The target is a predicted signal-transduction protein containing cAMP-binding and CBS domains, from Halobacteria (possibly just one domain of it).

Target sequence: MQVAQVMSSPVVTVTLDATLREAVRSMLERRVGSVVVLDTGPISIVTRSDALWGTYQDGGSLADIAVTDVMSRDLVMTTEQTSITTALDTMKQHEVKKLPVRDGMELVGIITMTDIAEHHPEVVHEVRNRISRKGDWSD

Starting minibinder: SKKLRIVNVFLDDKPDSPWNSRSSEEKKELLEELVKKIEDIAKKYGGKLLEVKYQDEDQVFFYIYLESEEGKEAIKAAVKEFNKKVN

Co-folded model of the target and the binder:
Amino acid sequence: MQVAQVMSSPVVTVTLDATLREAVRSMLERRVGSVVVLDTGPISIVTRSDALWGTYQDGGSLADIAVTDVMSRDLVMTTEQTSITTALDTMKQHEVKKLPVRDGMELVGIITMTDIAEHHPEVVHEVRNRISRKGDWSD
Amino acid sequence: SKKLRIVNVFLDDKPDSPWNSRSSEEKKELLEELVKKIEDIAKKYGGKLLEVKYQDEDQVFFYIYLESEEGKEAIKAAVKEFNKKVN
């Protein structure tokens, strides 16, 4: 089974100059657990956990925290043709639960550990073990 | 925020892609041309190329100080042209 069969589209995005408040608003309004940060191309991802962690560390208002203050400098991605097993291994290796998906030069979707669990019941036990051990409560 | 610009350029790393069919030397020359072009655009519009980061053989990040919106659009156009050339 390939990433294309389980990924979500379209991708919810914010721009590089967005505040964390704007990112959180998009997550709430679009009912997603993450947003991809764009400038010229996709440059990072911000999750619910990143927002909580960033707010905790900053101590201030969501409106006063830039997405650049909470996003990572690395963007781990996968492709539509990648197997979901490989995508899961990539998530484990990089300690992430979500991967933006590209088709050649284009951002085309996002795949999550939850999406994999819903489409592959045989991996549900394995996914639950990984989630428990990471301690991440969002997604 | 308005001063920092970040560009992520995807390199199609599929085994039979136009990009991957090129020699290592051709890839290097194309990337050096892109780096030079982005640096020249940044300078032209009063900015500076701060860092180039190669990631996972399929992504090149450019970190650019640039306040000019015209400069931002010129960089986007240069990336689009590069993408057409190599893919």
């Amino acid at each position: 089974m390939q990433v294309a069969q389980v990924m979500s589209s379209p991708v919810v995005t914010v721009t590089l100059d967005a505040t964390l408040r704007e990112a959180v608003r998009s997550m709430l309004e679009r009912r997603v657990g993450s947003v991809v940060v764009l400038d010229t191309g996709p440059i990072s991802i911000v999750t619910r956990s990143d927002a909580l962690w960033g707010t905790y560390q900053d101590g201030g208002s969501l409106a006063d925290i830039a997405v650049t203050d909470v996003m990572s400098r690395d963007l781990v991605m996968t492709t539509e043709q990648t197997s979901i097993t490989t995508a899961l291994d990539t998530m484990k290796q990089h300690e992430v639960k979500k991967l933006p998906v590209r088709d050649g030069m284009e951002l085309v979707g996002i795949i999550t550990m939850t999406d994999i669990a819903e489409h592959h019941p045989e991996v549900v036990h394995e996914v639950r073990n990984r989630i428990s051990r990471k301690g991440d409560w969002s997604d | 925020s308005k001063k920092l610009r970040i560009v992520n350029v995807f390199l199609d790393d599929k085994p039979d892609s136009p990009w991957n069919s090129r020699s290592s030397e051709e890839k290097k020359e194309l990337l050096e041309e892109l780096v030079k072009k982005i640096e020249d655009i940044a300078k032209k519009y009063g900015g500076k190329l701060l860092e180039v980061k190669y990631q996972d053989e399929d992504q090149v990040f450019f970190y650019i100080y640039l306040e000019s919106e015209e400069g931002k659009e010129a960089i986007k156009a240069a990336v689009k042209e590069f993408n057409k050339k190599v893919n």

All structures and binding outcomes below were computed, with no affinity measurements behind them.

## Step 1: I6Y, Q59S, N87V

For I6Y, Q59S and N87V together, the prediction was weaker binding. On the binder's first strand, Ile6 had packed against target Leu16 and Ile43 and made backbone hydrogen bonds to Asp39 and Thr40. In a shifted pose, Tyr6 kept only Leu16 of these and reached Met71 and Arg73, perhaps being too bulky for the original fit. Ser59 also lacked Gln59's hydrogen bond to the target's Leu75 backbone, and Val87 made no lasting contact.

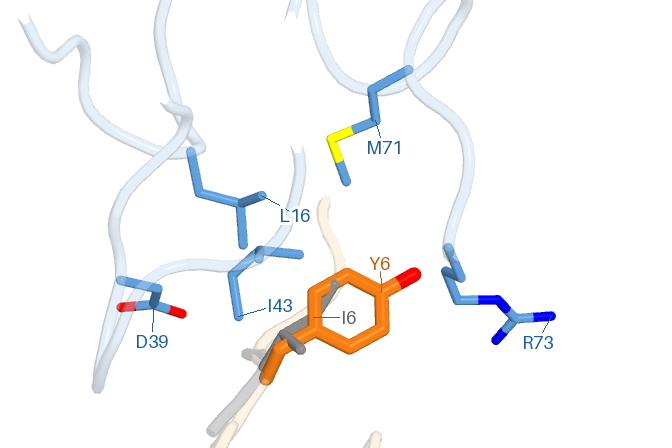
I6Y near target Leu16, Asp39, Ile43, Met71 and Arg73, with the old side chain gray, the new one orange and target residues blue. Dashes in these pictures mark polar contacts in a single prediction; the text goes by what most predictions agree on, which may be fewer bonds.

## Step 2: V7A, G71A

With V7A and G71A in place, the target was predicted to be engaged worse than by the baseline. Ala7 lost valine's packing on target Thr40, and neighboring binder Ile6 lost its backbone hydrogen bonds. Binder position 71, in the second helix, stayed off the interface. Neither swap was isolated.

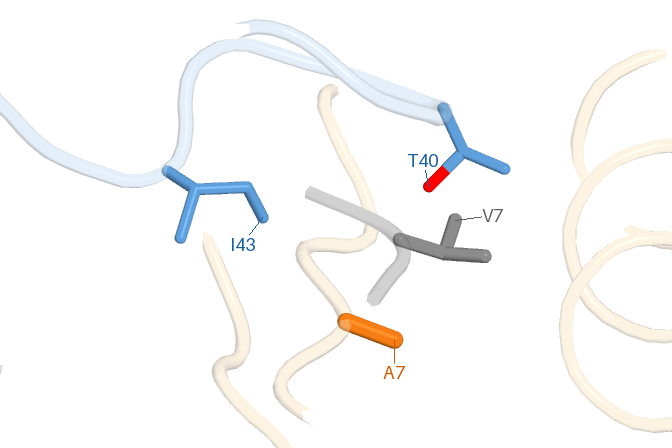
V7A with target Thr40 and Ile43.

## Step 3: K14N, Q55N

K14N with Q55N is worth a look, because it impaired modelled binding. Gln55, on the binder's second strand, had both packed on target Asp74 and hydrogen-bonded to the Leu75 backbone. The shorter asparagine managed only the hydrogen bond. Binder loop residue 14 had little contact to lose.

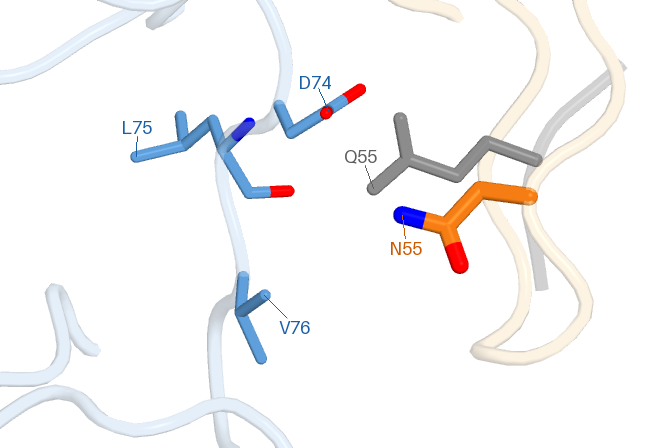
Q55N with target Asp74, Leu75 and Val76.

## Step 4: E51Y, Q55I

E51Y plus Q55I was predicted to be very unfavorable for binding. Neutral Tyr51 gave up glutamate's salt bridge to target Arg73. Ile55 still packed on target Asp74, but its side chain could not hydrogen-bond to Leu75. This stretch of the target seems to need polar partners.

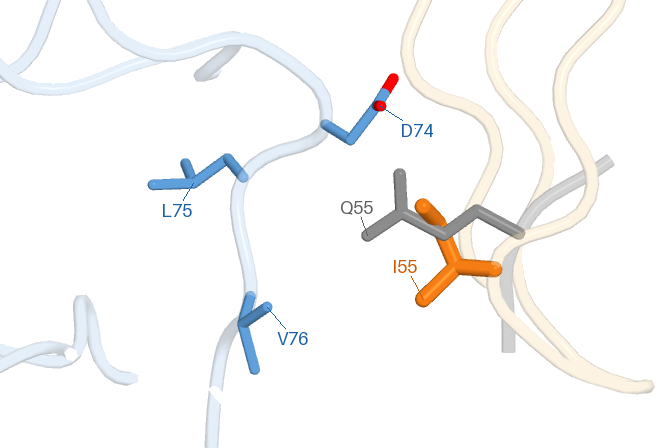
Q55I with target Asp74, Leu75 and Val76.

## Step 5: R5Y

Predicted binding after R5Y was stronger. Binder Arg5 had only grazed target Leu16 and Asp39, whereas tyrosine packed on Asp39 and Thr40 and hydrogen-bonded to Thr40. A ring with a polar tip plausibly suited this loop. Binder Asp12 also gained a salt bridge to target Arg102, although binder Lys72 lost its own to Asp39. R5Y entered the baseline.

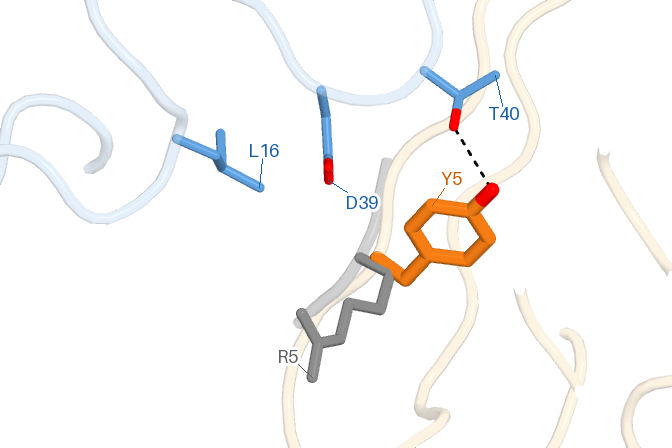
R5Y with target Leu16, Asp39 and Thr40.

## Step 6: K53R, K85R

For K53R and K85R, the computed result was improved binding. Binder Arg53 kept lysine's salt bridge to target Asp74 and hydrogen bond to the Arg73 backbone, and added packing on Arg73. Flat guanidinium groups can stack despite their like charges, which may explain the fit. Binder Arg85 had no consistent target contact, and Tyr5 lost its packing. Both swaps were carried forward.

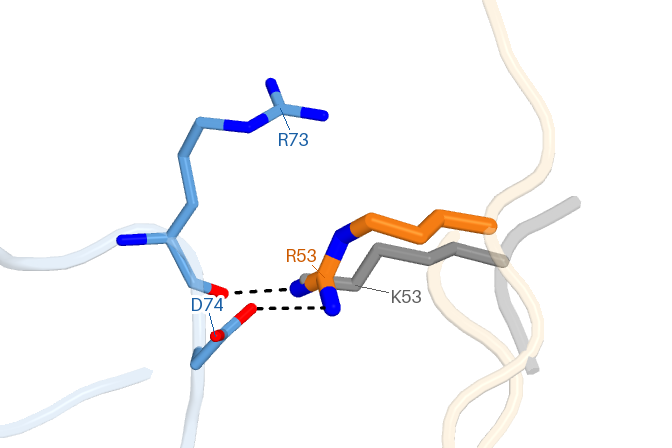
K53R with target Arg73 and Asp74.

## Step 7: L4G, F10Y, Q59H

With L4G, F10Y and Q59H in place, predicted engagement was far worse than the baseline's, and no reliable pose emerged. Binder Phe10 had sat against target Pro42, Met77, Arg102 and Met105, a largely nonpolar patch where a hydroxyl might fit badly. However, His59 replaced a hydrogen-bonding glutamine and Gly4 could have loosened the first strand, so the cause remained open.

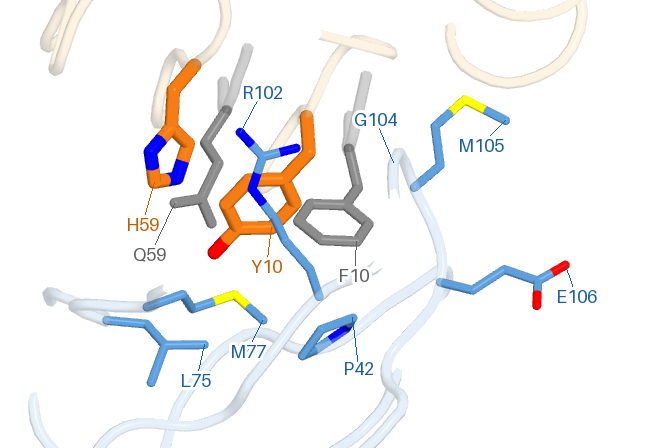
F10Y and Q59H with target Pro42, Leu75, Met77, Arg102, Gly104, Met105 and Glu106.

## Step 8: V7A, K37E

V7A with K37E deserves a look, as it reduced predicted binding. This time binder Ala7 still packed on target Thr40, and position 37, in the first helix, remained off the interface. Binder Asp12 lost packing on target Gly104 and Met105 while Tyr5 regained some. These contacts offered no clear explanation.

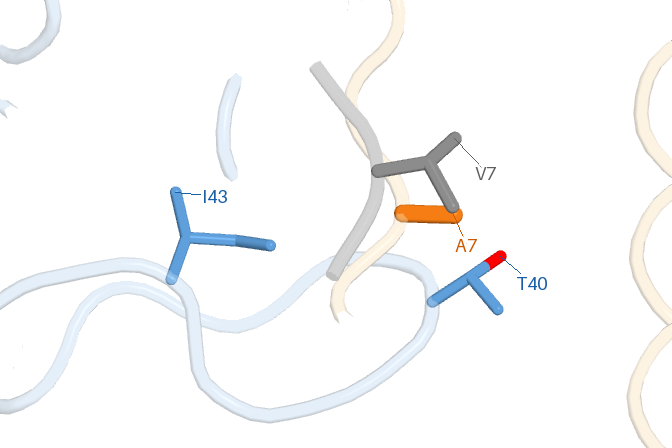
V7A beside target Thr40 and Ile43.

## Step 9: N8F, F61G

N8F plus F61G was modelled as highly unfavorable, leaving no trustworthy pose. Binder Asn8 had paired backbones with target Thr40, packed on Gly41 and hydrogen-bonded to the Pro42 backbone, a bond that phenylalanine's side chain cannot make. Gly61 removed the third-strand ring that covered target Ile43. Either could have been damaging.

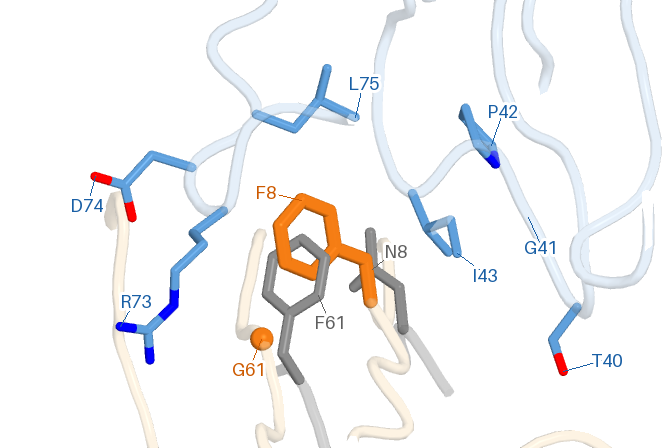
N8F and F61G with target Thr40, Gly41, Pro42, Ile43, Arg73, Asp74 and Leu75.

## Step 10: V7A, I64Y, N83Y

Binding after V7A, I64Y and N83Y was predicted to be stronger. In the binder's second helix, Asn83 had packed on target Met105, and the broader tyrosine covered Gly104 too. Binder Ala7 still packed on target Thr40, which Tyr64 only brushed. The pose shifted, restoring binder Ile6's backbone bonds and bringing Lys3 into a salt bridge with target Asp17, though Tyr5 lost its hydrogen bond. All three swaps joined the baseline, with the credit undivided.

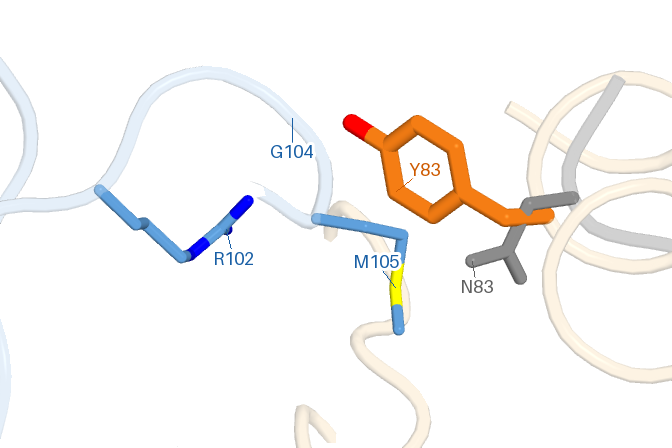
N83Y with target Arg102, Gly104 and Met105, the old binder laid onto the new pose.

## Step 11: R53K, Y83N

For the reversions R53K and Y83N, the prediction was much weaker binding. Lys53 kept only the salt bridge to target Asp74, and Asn83 had no stable target contact. The pose moved, and binder Ile6 lost its backbone bonds. This suggested that at least one of the larger side chains helped hold the binder in position.

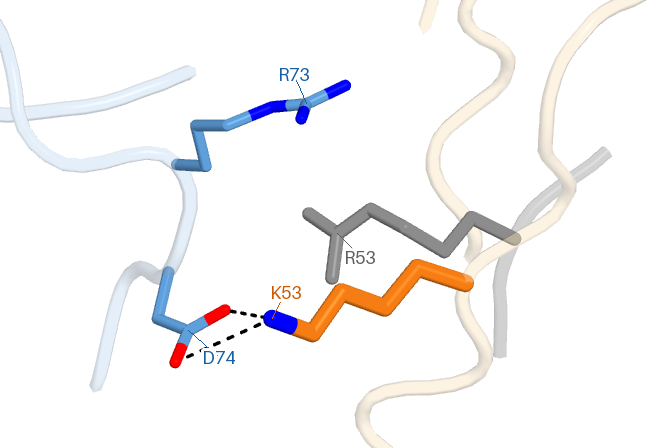
R53K with target Arg73 and Asp74.

## Step 12: I6N, R53K

With I6N and R53K in place, modelled engagement fell far below the baseline's. Asn6 retained the backbone bonds and packing on target Ile43 but lost Leu16, a poor match for a polar amide. Lys53 again held target Asp74 without Arg73, and binder Phe61 came off Ile43. Both swaps may have contributed.

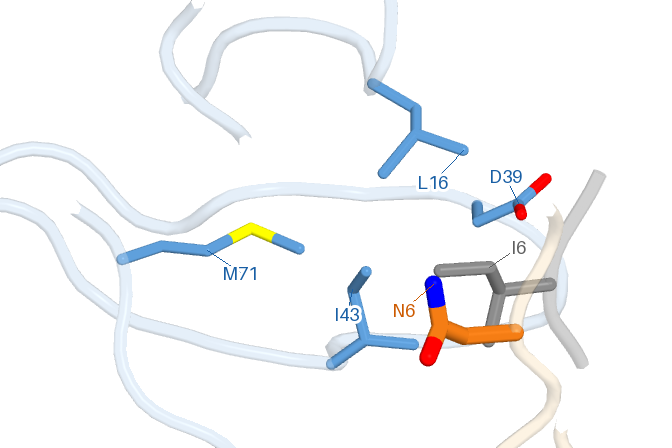
I6N with target Leu16, Asp39, Ile43 and Met71.

## Step 13: F61I

F61I is worth examining, because it weakened predicted binding on its own. Isoleucine failed to maintain the ring's contact with target Ile43, and binder Phe10 lost its packing on Pro42 and Met105. Hydrophobicity alone was apparently not enough, and the ring's reach or shape probably mattered.

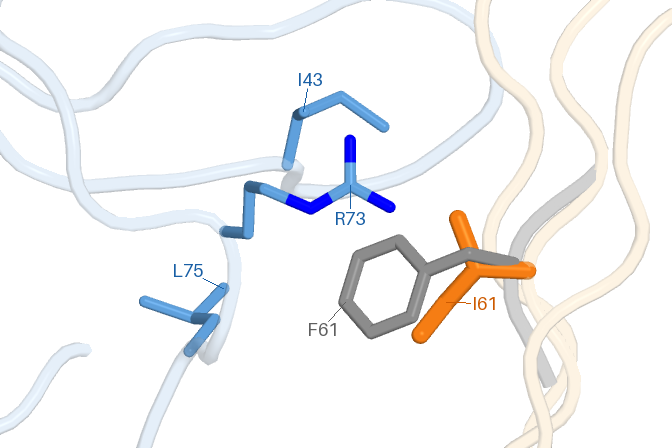
F61I with target Ile43, Arg73 and Leu75.

## Step 14: K14Y, A42L

K14Y with A42L was roughly neutral for predicted binding. Neither binder position held on to the target before or after. Binder Asp12 gained a salt bridge to target Arg102 while Lys80 lost one to Glu106. The baseline stayed unchanged.

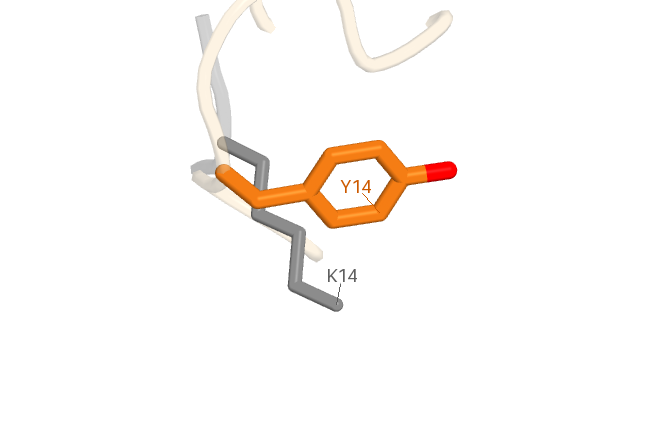
K14Y, with no target residue close enough to draw.

## Step 15: F62I

Computed binding after F62I was about the same, and the swap was not kept. Neither side chain at binder position 62 engaged the target. Adjacent strand residues usually point in opposite directions, which likely explains why this ring was dispensable while Phe61's mattered.

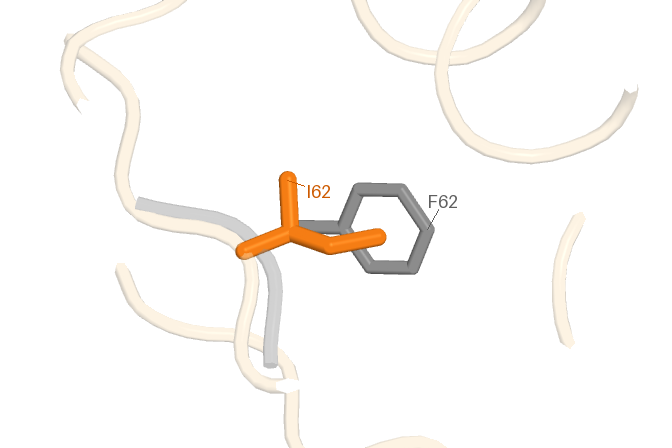
F62I, with no target residue near enough to show.

## Step 16: F61N, K80R

For F61N and K80R, the modelled consequence was far weaker binding. Arg80 preserved the salt bridge to target Glu106, but Asn61 left Ile43 and only skimmed Arg73. As with F61I, binder Phe10 lost Pro42 and Met105, making the missing ring the likelier cause.

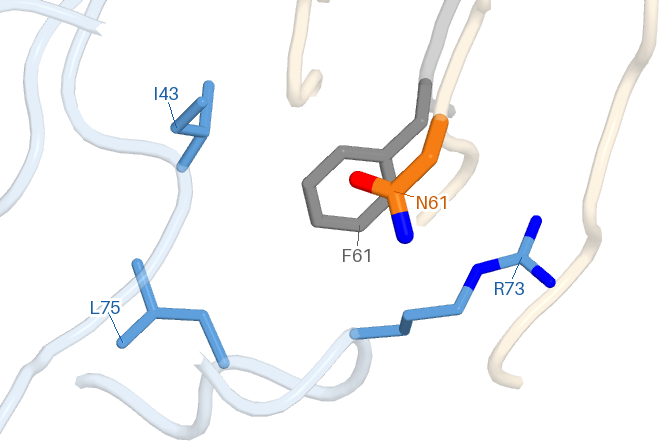
F61N with target Ile43, Arg73 and Leu75.

## What this target wants

The best design came from step 10, carried R5Y, V7A, K53R, I64Y, N83Y and K85R, and was predicted to bind far better than the start.

Final minibinder: SKKLYIANVFLDDKPDSPWNSRSSEEKKELLEELVKKIEDIAKKYGGKLLEVRYQDEDQVFFYYYLESEEGKEAIKAAVKEFYKRVN

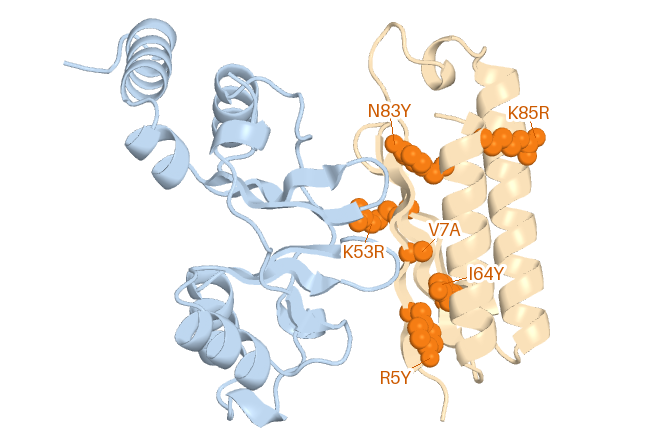
The final complex, with the target pale blue, the binder pale orange and side chains that differ from the start as orange spheres.

The predictions favored a binder strand whose Ile6 and Asn8 made backbone bonds to the target's Asp39–Thr40 loop segment. Nonpolar packing came from Ile6 on target Leu16 and Ile43, Phe61 on Ile43, Phe10 on the patch around Met77 and Met105, and Tyr83 on Gly104 and Met105. Tyr5 helped when introduced, though its contacts did not persist.

Along the target's Arg73–Leu75 loop, the models preferred polar side chains with reach: acidic Glu51, basic Arg53, and glutamines at 55 and 59 for hydrogen bonds to the backbone. Binder Lys3, Lys72 and Lys80 added salt bridges to target Asp17, Asp39 and Glu106.

The best-supported thing to avoid was removing the ring at binder position 61. Designs with a bulky or polar residue at 6, a return to lysine at 53, or a replaced Gln55 or Gln59 also fared worse in the predictions, though always alongside other swaps.